# Substitutions in a nanobody designed against a winged helix protein

The target was a winged helix DNA-binding domain-containing protein from Micrococcales, possibly a single domain of it.

Target sequence: MPPALDPVIHPIQRLRICALLDPVTEEEFAALRDLLETSDSALSKQLSALTEAGYASQRRAARGGRSRVWVQLTPTGRRAFRNHVAALTALASHAGDPD

Starting nanobody sequence: EVQLVESGGGLVQPGGSLRLSCAASGFTFSNNWMSWVRQAPGKGLEWIGRISDEGDTLYNPSLKSLVTISRDNSKNTLYLQMNSLRAEDTATYYCARLSYGLGENEIPSAGDMDYWGQGTTVTVSS

On the target, the site combined a polar stretch from Glu37 to Lys45, the helical residues Phe29 and Arg33, and a strand surface including Arg60 and Arg66 to Val69. The binder's CDR1 and CDR2 loops faced the polar stretch, and CDR3 covered the rest. Numbering is sequential along each chain and follows no antibody scheme. All structures were predicted, and every outcome was computed from them rather than measured.

## Round 1: N32H and Y100F

N32H and Y100F were evaluated together for their effect on binding, and the prediction was favorable. In CDR1, His32 only grazed target Arg33 and Asp40, as asparagine had. In CDR3, Phe100 kept the tyrosine's packing against target Phe29, Ser67, Arg68 and Val69 and added Arg60, while binder Asp112 gained a hydrogen bond to target Ser67. Neither substitution could be credited alone, and both were carried forward in the incumbent, the best design so far.

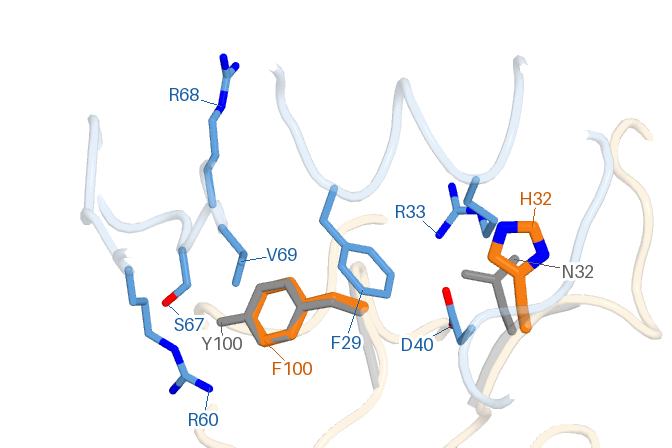
N32H and Y100F with target Phe29, Arg33, Asp40, Arg60 and Val69; old side chains are gray, new ones orange and target residues blue. Throughout, dashed lines are the polar contacts of just the one model drawn; the text goes by what most predictions agree on, which may be fewer bonds.

## Round 2: A110P

Here is what A110P did to this binder: it left predicted affinity about unchanged. Neither alanine nor proline made a lasting target contact from this CDR3 position, and the loop apparently tolerated the more constrained backbone. The incumbent kept Ala110.

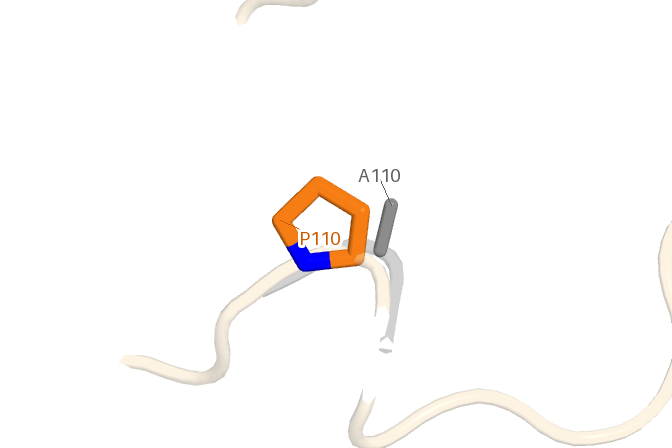
A110P, with no target residue near enough to be drawn.

## Round 3: N31Y and D53N

In the variant with N31Y and D53N, predicted recognition of the target was far poorer. Asn31 in CDR1 had hydrogen-bonded to the backbone of target Thr38, and Asp53 in CDR2 to target Ser39 and Ser41. The variant could not be placed reliably on the target. The added bulk, the lost charge or both might have been responsible, and the pair was dropped.

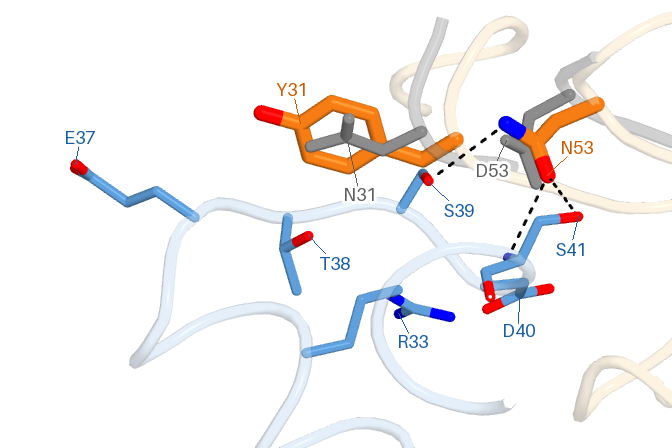
N31Y and D53N with target Arg33 and Glu37 through Ser41.

## Round 4: H32Y

After H32Y, the binder was predicted to hold the target more loosely than the incumbent did. Where histidine had only brushed target Arg33, tyrosine packed against it and formed a hydrogen bond. The backbone of binder Asp114 also gained a hydrogen bond to target Arg66. These gains did not explain the decline, a reminder that added contacts need not improve a design. His32 stayed.

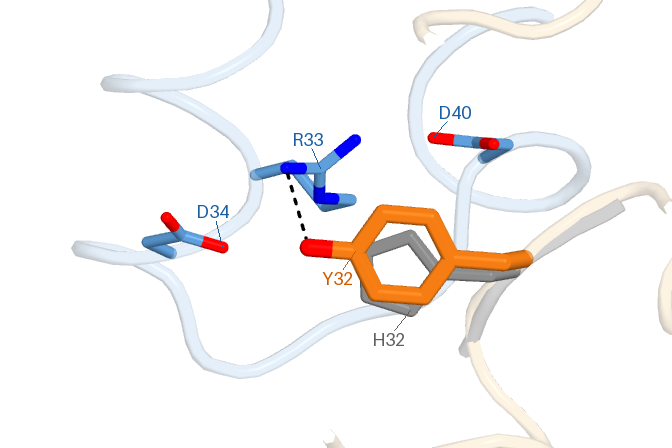
H32Y beside target Arg33, Asp34 and Asp40.

## Round 5: N31T

Mutant N31T had its predicted binding preserved. Threonine lost the asparagine's hydrogen bond and packing with target Thr38, but still rested against Ser39 and kept the backbone-to-backbone hydrogen bond with Asp40. That bond requires no particular side chain, which may explain the tolerance. The incumbent retained Asn31.

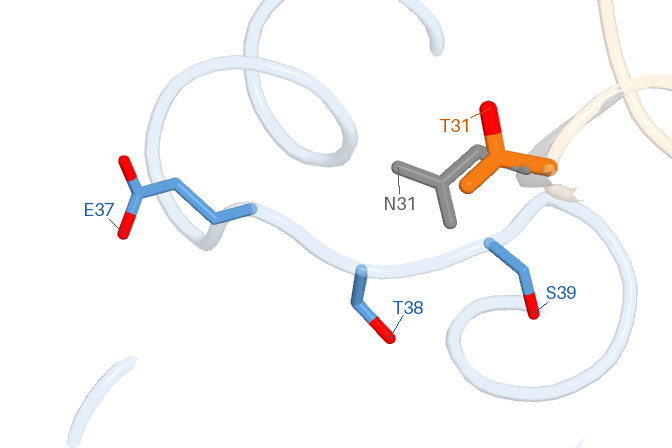
N31T beside target Glu37, Thr38 and Ser39.

## Round 6: D53I

The D53I variant was expected to bind far less tightly than the incumbent. Aspartate had hydrogen-bonded to target Ser39 and to both the side chain and backbone of Ser41, whereas isoleucine gave no dependable model of the complex. A carboxylate readily accepts hydrogen bonds from hydroxyls and backbone amides, and a hydrocarbon probably left those donors unsatisfied. The substitution was discarded.

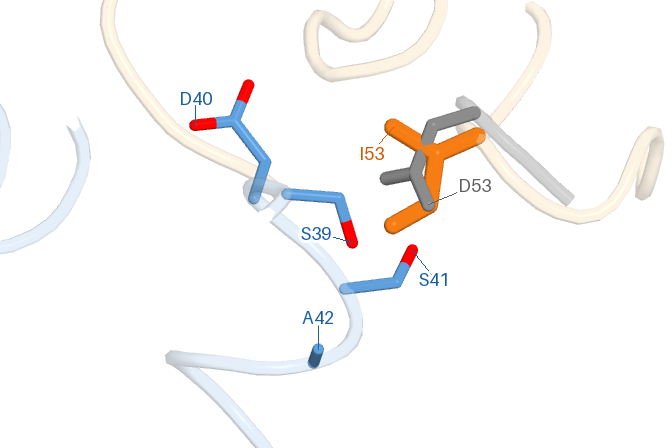
D53I laid onto the earlier design's pose, with target Ser39, Asp40, Ser41 and Ala42.

## Round 7: H32D

H32D was assessed for its effect on binding, and the computed verdict was strongly unfavorable. Histidine had made only glancing contact with target Arg33 and Asp40, yet with aspartate the binder's placement became uncertain. Repulsion from target Asp40 was one possible cause, despite the nearby arginine. The incumbent kept His32.

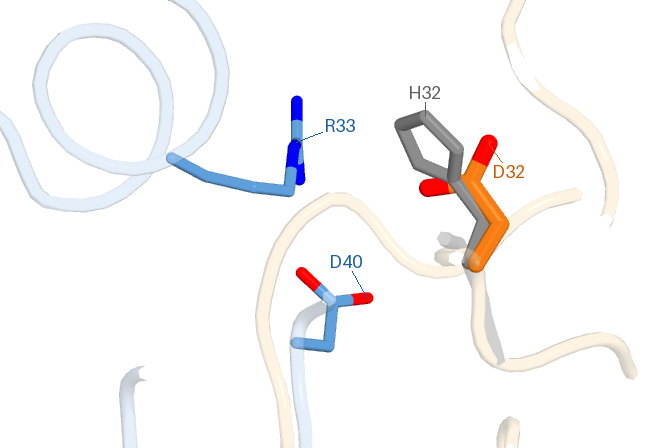
H32D superimposed on the earlier design's pose, with target Arg33 and Asp40.

## Round 8: N31V and E54K

Together, N31V and E54K lowered this binder's predicted affinity sharply. Glu54 in CDR2 had packed against target Ser41 and formed a salt bridge with Lys45, so a lysine would have faced a like charge. Valine also removed the hydrogen-bonding side chain of binder Asn31. No trustworthy complex emerged, and although charge reversal was a plausible cause, the effects could not be separated. Neither substitution was kept.

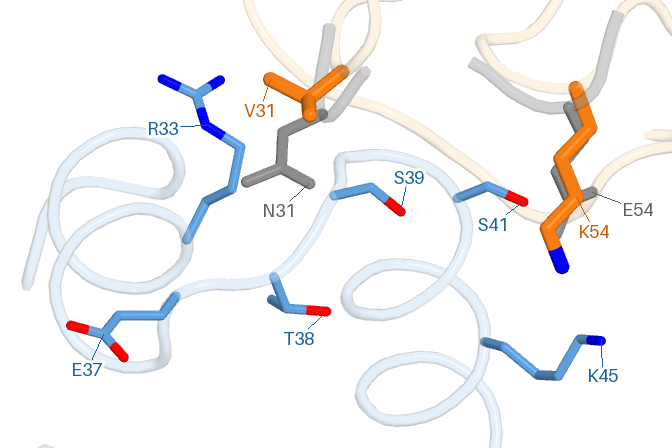
N31V and E54K with target Thr38, Ser39, Ser41 and Lys45.

## Round 9: S52Y

In the S52Y variant, modelled recognition of the target was much poorer. Ser52 in CDR2 had scarcely reached target Ser41, and tyrosine left the binding arrangement unresolved. A large ring may have crowded neighboring Asp53 away from the target's serines, so even a residue with little contact might need to be small. Ser52 remained.

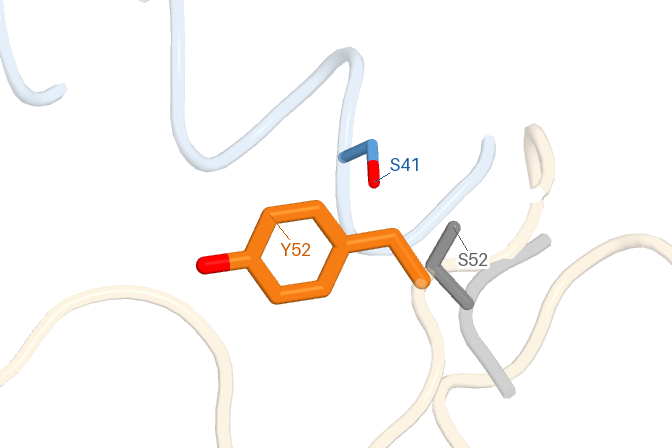
S52Y beside target Ser41.

## Round 10: F100W

After F100W, the binder's predicted grip on the target was looser than the incumbent's. Tryptophan packed against the same target residues as phenylalanine. Elsewhere, the backbone of binder Gly101 gained a hydrogen bond to target Ser44, while binder Asp112 lost a salt bridge with target Arg60. The larger ring may have shifted the loop unfavorably, and Phe100 was retained.

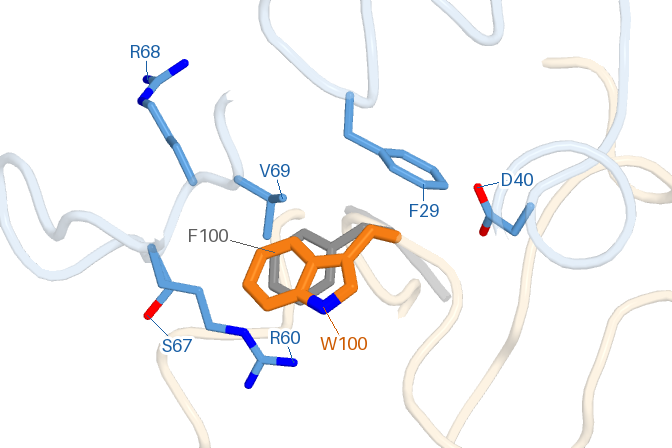
F100W among target Phe29, Asp40, Arg60 and Ser67 through Val69.

## Round 11: L98F

Mutant L98F showed enhanced binding in the prediction. Leucine at this CDR3 position had skimmed target Asp40, and phenylalanine made similarly faint contact with Asp40 and Arg33. Binder Phe100 lost its packing against target Arg68, and binder Asp112 its salt bridge with target Arg60. The contacts did not account for the gain, though better packing within the nanobody was conceivable. Phe98 joined the incumbent.

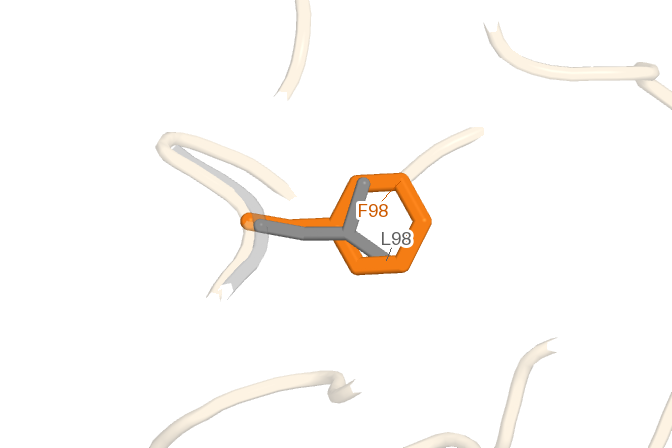
L98F, with no target residue close enough to appear.

## Round 12: N31D

The N31D variant was expected to bind about as well as the incumbent. Aspartate lost the hydrogen bond to the backbone of target Thr38, consistent with its lack of a side-chain donor. It kept the packing against Thr38 and Ser39 and the backbone bond with Asp40, while binder Asp112 regained its salt bridge with target Arg60. The similar shape apparently sufficed, but the substitution was not adopted.

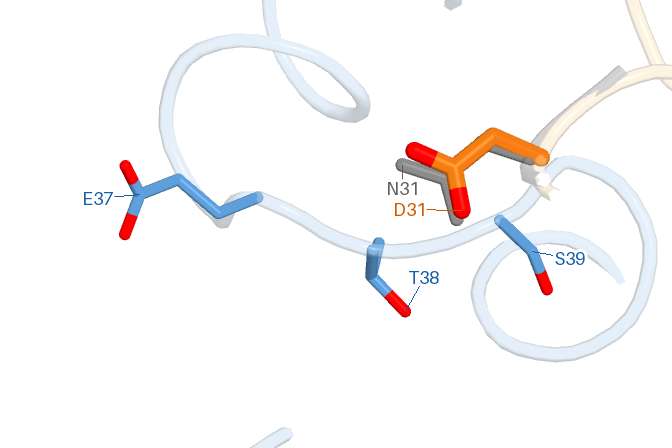
N31D next to target Glu37, Thr38 and Ser39.

## Round 13: D53T

D53T was evaluated for its effect on binding, and the prediction was heavily unfavorable. The aspartate's hydrogen bonds to target Ser39 and Ser41 gave way to a complex too uncertain to interpret. Taken with D53I, this suggested that polarity alone was insufficient and that the serines favored aspartate's charge, shape or both. Asp53 stayed.

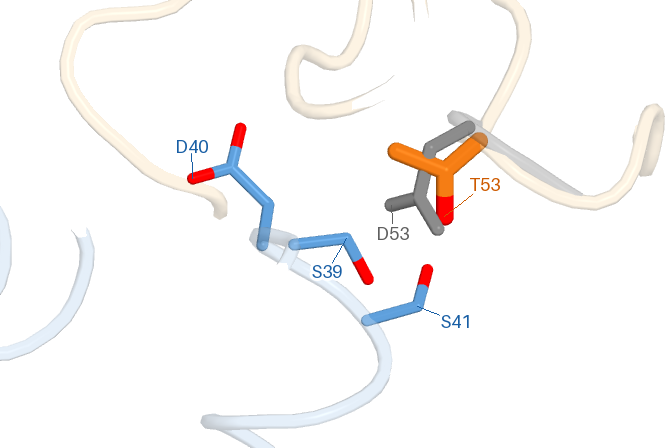
D53T laid onto the earlier design's pose, with target Ser39, Asp40 and Ser41.

## Round 14: G101P

Here is what G101P did to this binder: it raised predicted affinity greatly. Glycine in CDR3 had only brushed target Phe29, Asp40 and Ser44. Proline packed against Phe29 and Asp40, and binder Phe100 recovered its contact with target Arg68. Proline's ring supplies nonpolar surface and restricts the backbone, so it may have both filled a gap and steadied the loop. Pro101 entered the incumbent.

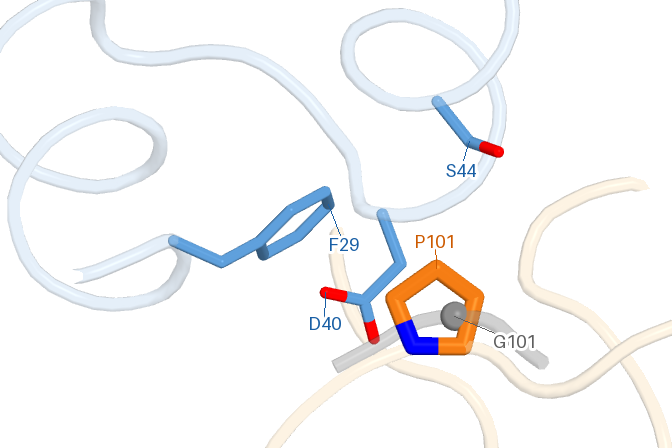
G101P with target Phe29, Asp40 and Ser44.

## Round 15: F100Y

In the F100Y variant, predicted recognition of the target was intact. The restored tyrosine had the same packing partners as phenylalanine, although binder Asp112 lost its hydrogen bond to target Ser67. The hydroxyl seemed to matter little here, but with Phe98 and Pro101 now present, this did not settle which substitution had helped in round 1. The incumbent kept Phe100.

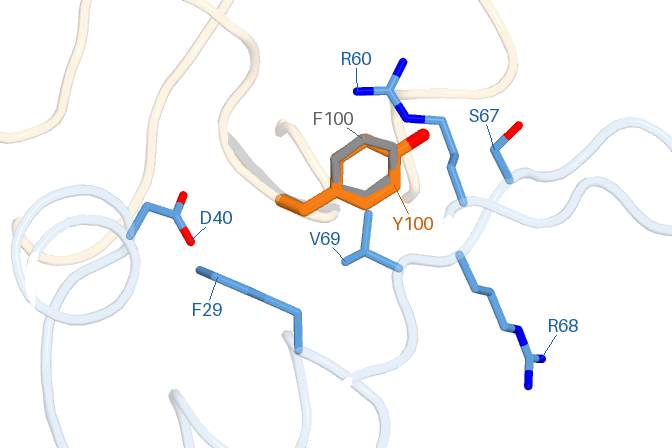
F100Y among target Phe29, Asp40, Arg60 and Ser67 through Val69.

## Round 16: N31T

After N31T, the binder was predicted to hold on more loosely than the incumbent. Threonine kept the packing and the backbone bond with target Asp40 but lost the hydrogen bond to Thr38. Target Arg33 gained a hydrogen bond with binder His32 and lost one with the backbone of binder Ser99. The same substitution had been neutral in round 5, so its effect appeared to depend on the rest of the binder. Asn31 remained.

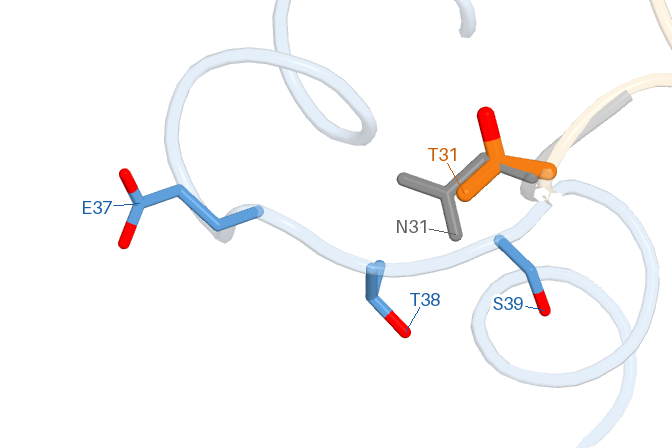
N31T alongside target Glu37, Thr38 and Ser39.

## Round 17: F100M

Mutant F100M had greatly diminished predicted binding. Methionine still lay against target Phe29 and Val69 but lost Arg60, Ser67 and Arg68, and a regained salt bridge between binder Asp112 and target Arg60 did not compensate. A narrow, flexible chain probably could not cover the surface that a flat ring had. Phe100 was kept.

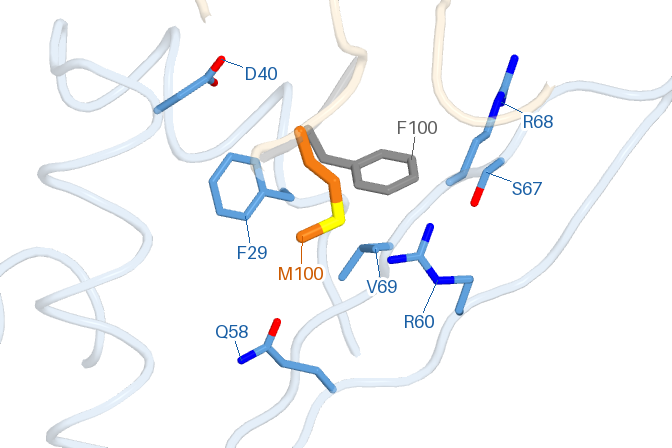
F100M with target Phe29, Gln58, Arg60 and Ser67 through Val69.

## The final design

The best design was the incumbent from round 14, carrying N32H, L98F, Y100F and G101P. It was predicted to bind far better than the starting nanobody, and its interface was modelled with confidence.

Final sequence: EVQLVESGGGLVQPGGSLRLSCAASGFTFSNHWMSWVRQAPGKGLEWIGRISDEGDTLYNPSLKSLVTISRDNSKNTLYLQMNSLRAEDTATYYCARFSFPLGENEIPSAGDMDYWGQGTTVTVSS

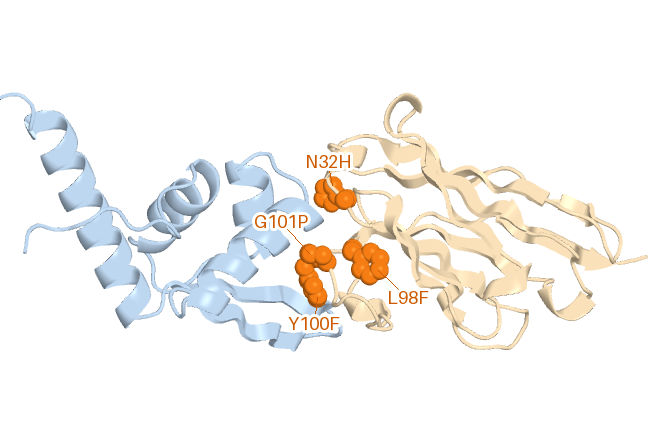
The final complex, with the target pale blue, the binder pale orange and the side chains changed from the start as orange spheres.

## What this target wants from a binder

Along the target's polar stretch, the predictions favored binder Asp53 against Ser39 and Ser41, with a small Ser52 beside it. Binder Glu54 paired with target Lys45, and binder Trp33 engaged target Asp40 and Ser41, though neither was tested alone. In CDR1, the favored residues were asparagine or aspartate at 31 and histidine at 32, which finally rested against target Arg33.

In CDR3, the predictions favored phenylalanine or tyrosine at 100 to span target Phe29 and the strand surface, proline at 101 against target Phe29 and Asp40, and phenylalanine at 98 despite its faint contact.

They disfavored replacing binder Asp53, a bulky ring at 52, aspartate or tyrosine at 32, methionine or tryptophan at 100, and, in the final background, threonine at 31.